# A nanobody interface with Ordospora frataxin

The target was frataxin from Ordospora, a member of a protein family involved in iron-sulfur cluster assembly. The site considered here was a largely helical surface near the N-terminus, joined by residues from later in the chain.

Target sequence: MKQETEGMVSKVLYHKLANNALEALSERLDDEFIDAEQDYKDGNLQVKIQDIGEYVFNKQPYTMQIWASSPVTGPRKFDINRDGWTDSRSGVSLQSYIDRELEQIKMKQKRTSNGQ

Starting nanobody (VHH) sequence: QVQLQESGGGLVAAGGSLRLSCAASGNFRSIRTMGWYRQAPGKERELVASIRAGGSTNYADSVKGRFTISRDNAKNTVYLAMASLKPEDTAVYYCAANDLLFPPYGGLLDEDYAYWGQGTQVTVSS

Co-folded model of the target and the binder:
């Protein structure tokens, strides 16, 4: 069987890993932004952050990816492999991606608060 | 350094119940996933149940409906309530934890967990 012999993630495992990743993103964003509005259902996580915009993270089972839409840096696609979730183009991990995103948001909120 | 301290193991008759506890202590940023693994003699260590900081749980098929995982985030403590115990549940039970937001295997494999307890024996007699 092709998926069994490739040593790659099966569709069943993909769904488990993708669900875990969306839940982790939800938890991280909830920790960081108490006022953000979140809606998470059916493999789609939407997070509205005041004065920043809306993040959308969704499952893409056909390609076994997670797609991200950032109001700050735009769209990203993450592949699942033995190293975890990584950006399809750059290879940057989902962890590094979200850390950078949150840092940028915090810097924007700090500047807005100070420099208006 | 994170330490995991397990308690609650022991000998119980088939059909009985036990409750395992595991408290995390030490120097850590934030414990993200906690879980229980078990290893029976001659078998590979397997996931029993895991729970995320947000409360989401995952169970092995063999324990669904009989075991319940829960946690107290303020105490960084995870519990495993085991009911309707069977002889095949006999194993050393290990507490495991990670502080990674995106463990490579979603908390499903040993490699995802940075911290492990010493294990506690659960023996279910016929």
């Amino acid at each position: 069987m092709k998926q069994e012999t490739e040593g790659m993630v099966s569709k069943v495992l993909y769904h488990k890993l993708a669900n875990n990743a969306l839940e982790a993103l939800s938890e991280r964003l909830d920790d960081e932004f108490i006022d953000a509005e979140q809606d998470y259902k059916d493999g789609n996580l939407q997070v509205k952050i005041q004065d920043i915009g809306e993040y959308v993270f969704n499952k893409q089972p056909y390609t076994m990816q997670i797609w991200a839409s950032s109001p700050v840096t735009g769209p990203r696609k993450f592949d699942i492999n033995r190293d975890g979730w990584t950006d399809s183009r750059s290879g940057v991990s989902l962890q590094s991606y979200i850390d950078r995103e949150l840092e940028q948001i915090k810097m924007k909120q700090k500047r807005t608060s100070n420099g208006q | 350094q994170v330490q995991l301290q397990e308690s609650g193991g022991g000998l119980v008759a088939a059909g009985g119940s036990l409750r395992l506890s595991c408290a995390a202590s030490g120097n850590f940023r934030s414990i993200r996933t906690m879980g229980w693994y078990r290893q029976a003699p001659g078998k590979e260590r397997e996931l029993v149940a895991s729970i995320r900081a947000g409360g989401s749980t995952n169970y092995a098929d063999s324990v669904k409906g009989r075991f319940t995982i829960s946690r107290d985030n303020a105490k960084n403590t995870v519990y495993l309530a085991m009911a309707s115990l069977k002889p095949e549940d006999t194993a050393v039970y290990y507490c495991a934890a990670n502080d990674l937001l995106f463990p490579p295997y979603g908390g499903l494999l040993d490699e995802d967990y940075a911290y492990w307890g010493q294990g506690t024996q659960v023996t279910v007699s016929s």

Residues were numbered sequentially along each chain, without an antibody scheme. All structures were computed, and every outcome rested on a prediction about the interface rather than on measured affinity. At each step, a script made one or more swaps in the parent, meaning the best design so far.

## The CDR2 and CDR3 loops

Step 1 made G54->Q + S56->A + G106->P, and this binder was predicted to underperform the parent, here the starting design. The swaps replaced two flexible glycines, one in CDR2 and one in CDR3, and removed a CDR2 hydroxyl. Neither binder could be placed reliably on the target, so contacts could not explain the difference.

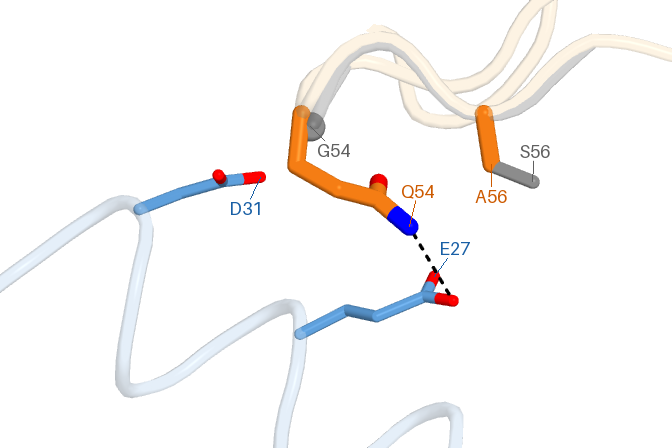
G54->Q and S56->A near target E27 and D31, with the old binder laid onto the new pose, old side chains in gray, new ones in orange and target residues in blue. In every panel, a dashed line is a polar contact in that particular model; the text goes by what most predictions agree on, which may be fewer bonds.

In step 2, the F102->M + P104->H + Y105->V variant was predicted to bind less tightly than the parent. CDR3 gave up its phenylalanine, a tyrosine and a rigid proline, and the binder's position remained uncertain.

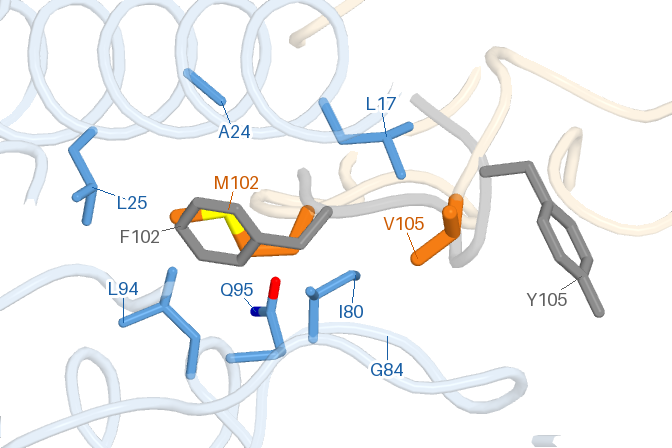
F102->M and Y105->V, with target residues including L17, A24, L25 and L94.

With G54->S + L101->F + F102->Y + G106->E in step 3, the complex was expected to be less stable. All four swaps enlarged their residues, and one added a negative charge to CDR3, but no dependable binding geometry emerged.

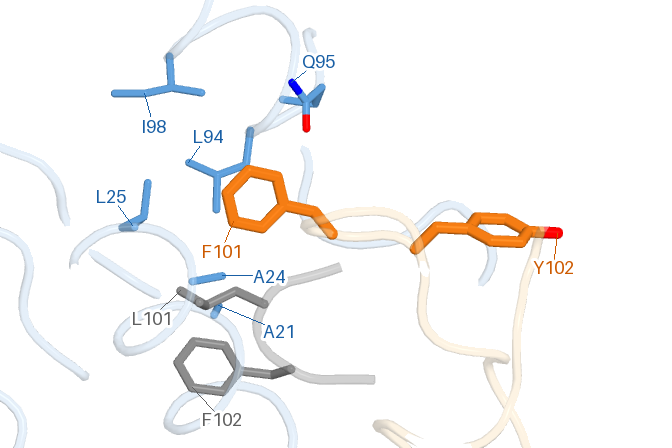
L101->F and F102->Y near target A24, L25, L94 and I98, with the old binder laid onto the new pose.

Step 4 introduced G54->K + L101->N + F102->I, giving weaker predicted binding than the parent. CDR2 gained a positive charge and CDR3 lost hydrophobic surface, although without a settled pose neither change could be tied to the result.

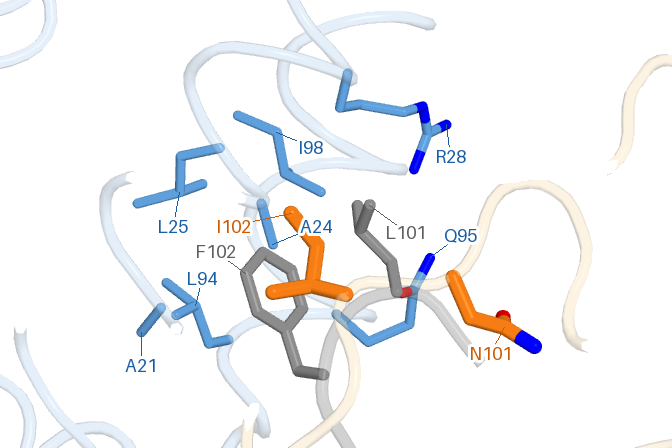
F102->I and L101->N beside target A24, L25, R28 and Q95.

The variant of step 5, R32->N + P104->A + Y105->F + G106->D, was computed to hold the target less tightly. It removed a positive charge from CDR1 and altered three consecutive CDR3 residues. Its placement was also unresolved, and the starting design remained the parent.

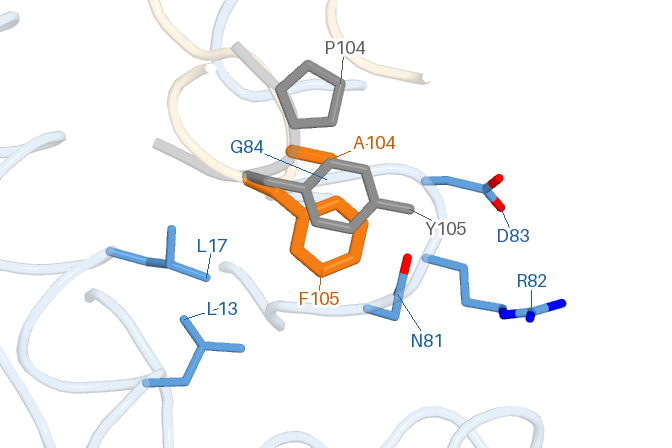
P104->A and Y105->F, with target L13, L17 and N81 to G84.

## The base of CDR3 and the surface around target N20

With N98->T in step 6, the complex was predicted to be more stable, and this variant became the parent. The binder now adopted a well-defined pose, yet its T98, at the base of CDR3, made no persistent contact with the target. The benefit was therefore probably indirect. Threonine branches close to the backbone and favors extended conformations, so it may have helped to orient the loop that followed.

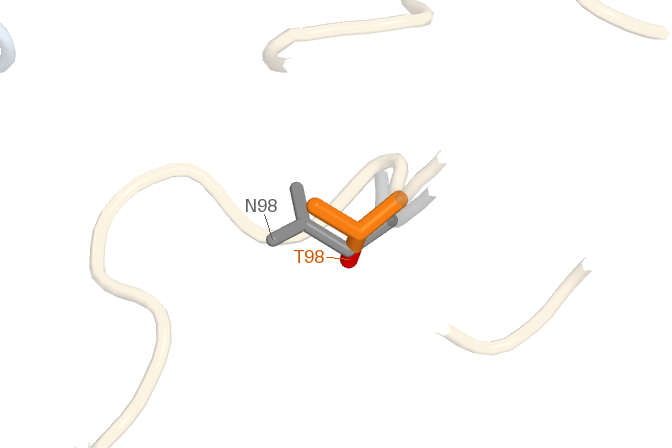
N98->T in the binder, with no target residue near enough to be drawn.

In step 7, the binder with G106->S was predicted to fall far short of the parent. The backbone of binder G106 had formed a hydrogen bond to target N20, whereas the serine variant could not be placed reliably. Glycine permits close approaches and backbone angles that other residues tolerate poorly, and the bond may have depended on either property.

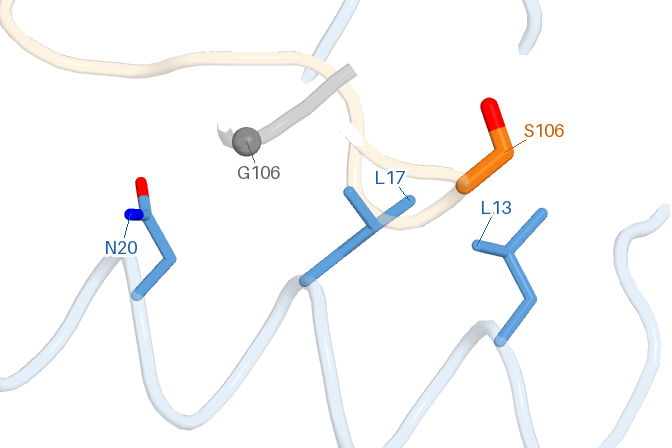
G106->S near target L13, L17 and N20, with the variant laid onto the parent's pose.

Step 8 tried G106->V, and this variant was predicted to bind far less tightly. The defined pose, with its bond to target N20, was again lost. Since both a small polar residue and a branched hydrophobic one had this effect, the difficulty probably lay in having a side chain there at all.

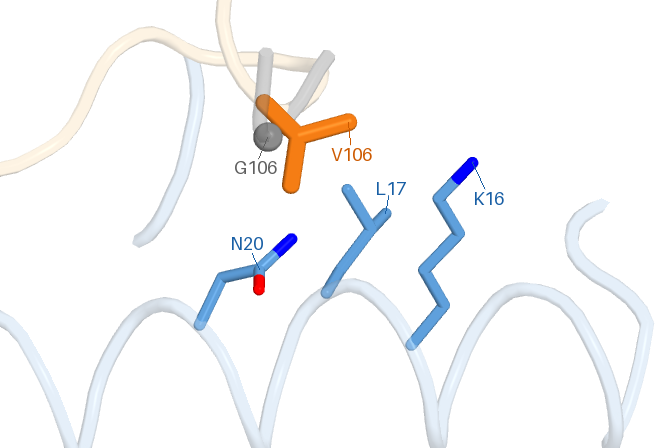
G106->V beside target K16, L17 and N20.

With R52->L + L101->I + L108->M in step 9, the complex was expected to be much less stable. In the parent, binder R52 had hydrogen-bonded to target N20, lain against A24 and E27, and formed a salt bridge with E27. Binder L101 had rested on target A24, R28 and Q95, and binder L108 on target K16. The variant had no dependable pose. Leucine can supply neither the charge nor the side-chain hydrogen bonds of arginine, making R52->L a plausible cause, although it was not tested alone.

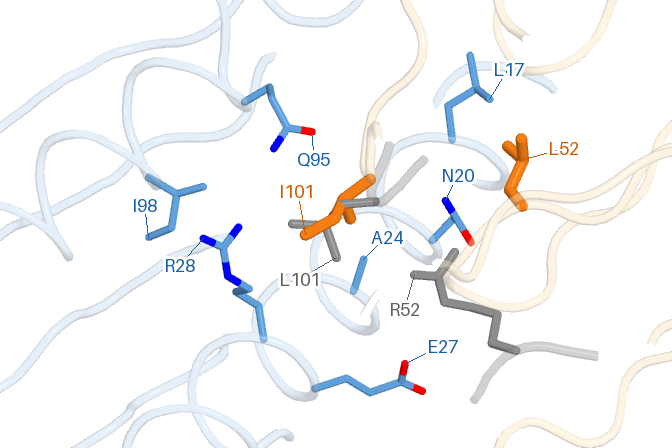
L101->I and R52->L, with target N20, A24, E27, R28 and Q95.

Step 10 made P103->Y, and the binder was predicted to underperform the parent by a wide margin. Binder P103 had only grazed target N20, yet the tyrosine variant had no settled position. So slight a contact explained little. The proline may have served to shape the loop, or there may have been no room for a larger ring.

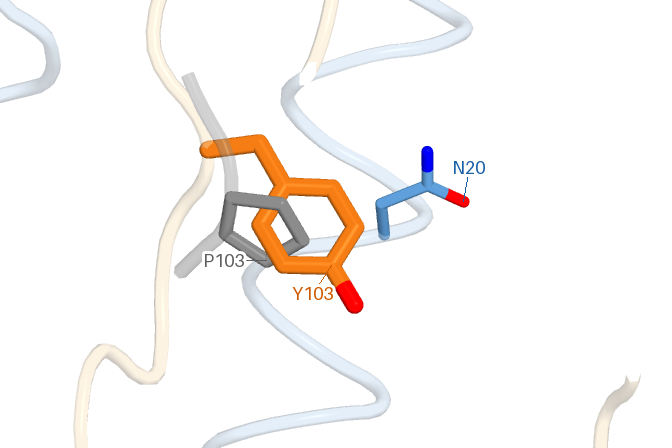
P103->Y next to target N20.

In step 11, the G54->D + L101->E + F102->L variant was computed to bind much more weakly. The backbone of binder G54 had hydrogen-bonded to target E27, and binder L101 had covered target A24, R28 and Q95. Binder F102 had sat in a mostly hydrophobic patch formed by target A21, A24, L25, L94 and Q95. No reliable pose remained after the swaps. An aspartate near E27 could have been repelled, a glutamate would be costly to bury against A24, and leucine might have underfilled the patch, but these effects could not be separated.

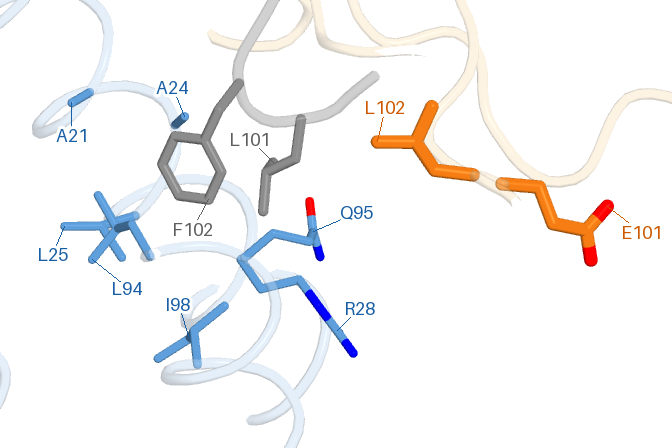
F102->L and L101->E near target A24, L25, R28 and L94, with the variant laid onto the parent's pose.

With P104->W in step 12, the modelled complex was far less stable. Binder P104 had made only glancing contact with target L17, and the variant's placement was uncertain. The large indole may have been hard to accommodate at this point in the loop. The parent still carried N98->T alone.

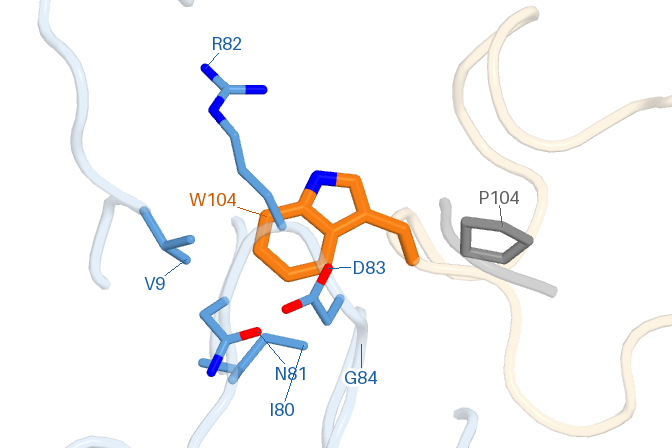
P104->W, with target V9 and I80 to G84.

## CDR2 and the edges of the interface

Step 13 combined R29->M + S56->Y + D99->E + L100->N, and this binder was predicted to outbind the parent by a large margin. All four swaps were carried forward. Binder S56 had hydrogen-bonded to target E23, whereas Y56 lay across target N19, N20 and E23, offering a broad ring to the helix surface. Binder positions 29 and 99 had no lasting target contact before or after, and N100 only brushed target Q95, where the leucine had made no consistent contact.

Elsewhere, binder F102 gained contact with target I98 and lost it with A21, while binder L101 parted from target Q95. Binder R32 also no longer lay close to the like charge of target R28. The tyrosine packing, the reseated phenylalanine and the reduced repulsion could each have contributed, and no single swap could be credited.

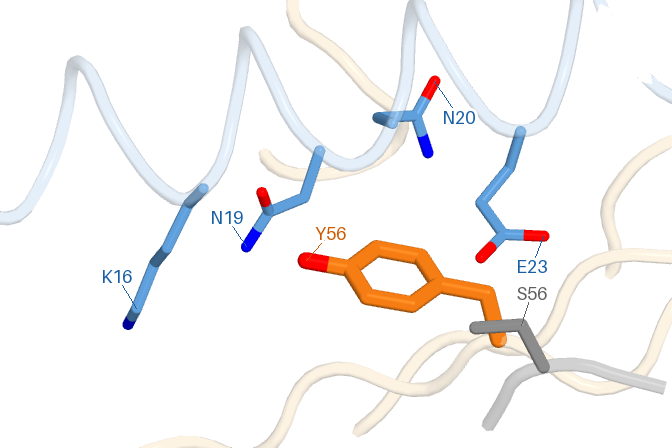
S56->Y beside target K16, N19, N20 and E23.

The variant of step 14, Y56->F + P103->T + P104->I + L108->G, was predicted to bind far less tightly than this new parent. The ring at binder position 56 shifted from target N19, N20 and E23 to E23, S26 and Y40. Binder T103 formed a hydrogen bond to target N20, which the proline had only grazed, and binder position 104 exchanged light contact with target I80, D83 and G84 for light contact with L17. Binder G108 lost the leucine's packing against target K16, while binder R32 gained a salt bridge with target E27.

New polar contacts were thus no guarantee of improvement. Replacing two prolines and introducing a glycine may have loosened CDR3, which together with the lost packing could have outweighed them.

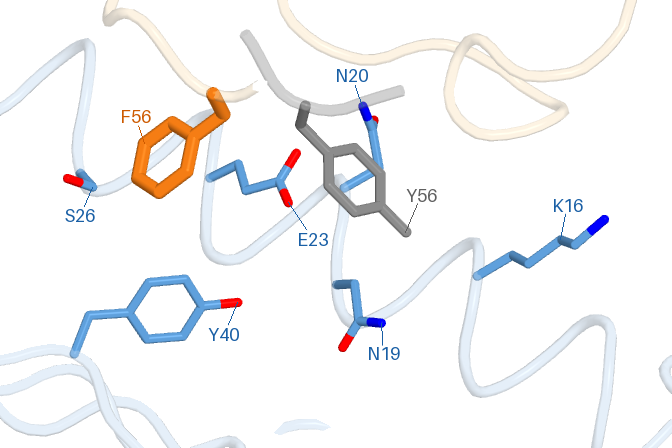
Y56->F, with target N19, N20, E23, S26 and Y40.

With A53->Q in step 15, the complex was expected to be about as stable as before, and the swap was not kept. Alanine and glutamine each made only marginal contact with target E27, suggesting that the longer side chain found little to engage. A new hydrogen bond between binder Y56 and target N19 brought no evident advantage.

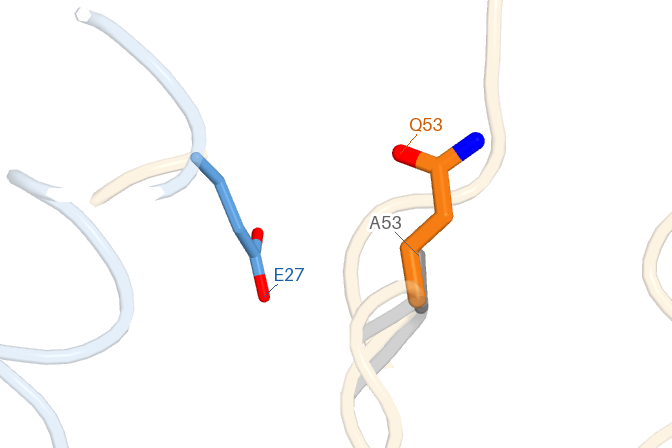
A53->Q next to target E27.

Step 16 made G54->A + Y59->R + P104->Q, and the binder was predicted to outbind the parent, which it replaced. Binder A54 kept the backbone hydrogen bond to target E27 and added packing against that residue. Binder Q104 hydrogen-bonded to the backbone of target R82, where the proline had only skimmed I80, D83 and G84. A slender, flexible side chain ending in an amide is well suited to reaching the exposed backbone of a loop. Binder position 59 stayed out of regular contact as either residue.

Binder R52 also gained a hydrogen bond to the backbone of target N20, along with packing and a salt bridge at E23, while binder Y56 left target N20. The improvement may have reflected both the new loop contact and the richer arginine network, but the share of each swap was unknown.

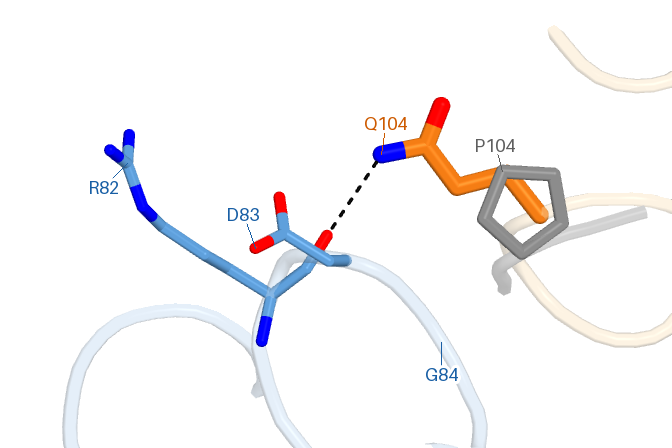
P104->Q beside target R82, D83 and G84.

In step 17, the R32->Y + A54->G + Y56->K + R59->Y variant was computed to bind much less tightly. In the parent, binder R32 had formed a salt bridge with target D31, and binder A54 had bonded to and rested against target E27. Binder Y56 had by then settled on target E23, S26 and Y40, with a hydrogen bond to S26, while binder R59 had no regular partner. The variant could not be positioned with confidence. Because G54 and Y59 had both occurred in well-placed designs, the loss of the R32 charge or the Y56 ring seemed the likelier cause.

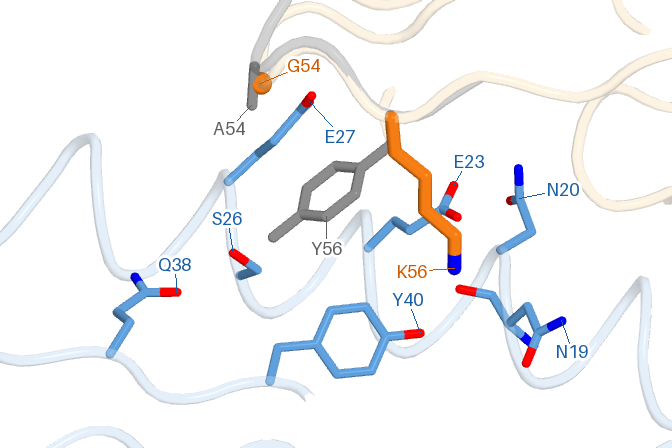
Y56->K and A54->G near target E23, S26, E27 and Y40, with the variant laid onto the parent's pose.

With Y105->L in step 18, the complex was predicted to be far less stable, and the parent was retained. Binder Y105 had lain against target K2 and T5, whereas the leucine merely brushed target L17. Binder L109 also lost its contacts with target M1 and K2, and binder A53 lost its backbone hydrogen bond to target E27. The tyrosine therefore appeared to hold the target's N-terminus against CDR3 in a way that a smaller aliphatic residue could not, with effects reaching as far as CDR2.

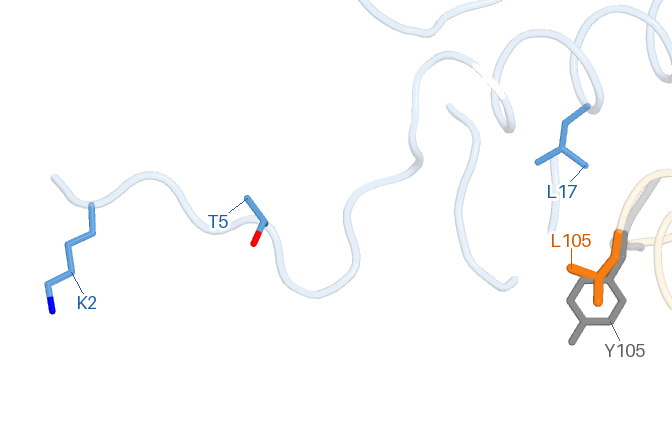
Y105->L, with target K2, T5 and L17.

## The interface as a whole

The best design came from step 16 and carried R29->M + G54->A + S56->Y + Y59->R + N98->T + D99->E + L100->N + P104->Q. Its interface was modelled with confidence, and it was predicted to bind far better than the starting nanobody.

Final sequence: QVQLQESGGGLVAAGGSLRLSCAASGNFMSIRTMGWYRQAPGKERELVASIRAAGYTNRADSVKGRFTISRDNAKNTVYLAMASLKPEDTAVYYCAATENLFPQYGGLLDEDYAYWGQGTQVTVSS

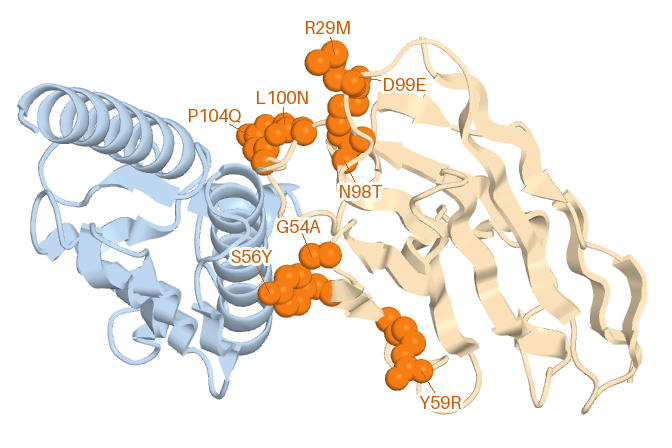
The whole final complex, with the target in pale blue, the binder in pale orange and the side chains that differ from the start as orange spheres.

The predictions favored a binder that met the target helix from N20 to D31 with both charge and hydrophobic surface. On the polar side, this meant arginine at binder position 52 for target N20, E23 and E27, and arginine at binder position 32 for target D31. Alanines at binder positions 53 and 54 presented their backbone to target E27, and tyrosine at 56 covered target E23, S26 and Y40. On the hydrophobic side, binder L101 lay on target A24, E27 and R28, and binder F102 occupied the patch of target A24, L25, L94, Q95 and I98. These preferences rested mostly on modelled contacts and grouped swaps.

Single swaps gave firmer support within the binder's CDR3, favoring threonine over asparagine at 98, proline over tyrosine at 103, tyrosine over leucine at 105, and glycine at 106. Around these, binder Q104 reached the backbone of target R82, binder L108 and L109 together covered target M1, K2 and K16, and binder E111 paired with target K2. The predictions disfavored a side chain at binder position 106, large aromatic residues at 103 or 104, and the loss of the ring at 105. Less conclusively, they argued against acidic residues at 54 and 101, and against replacing R32, R52, Y56, F102 or L108.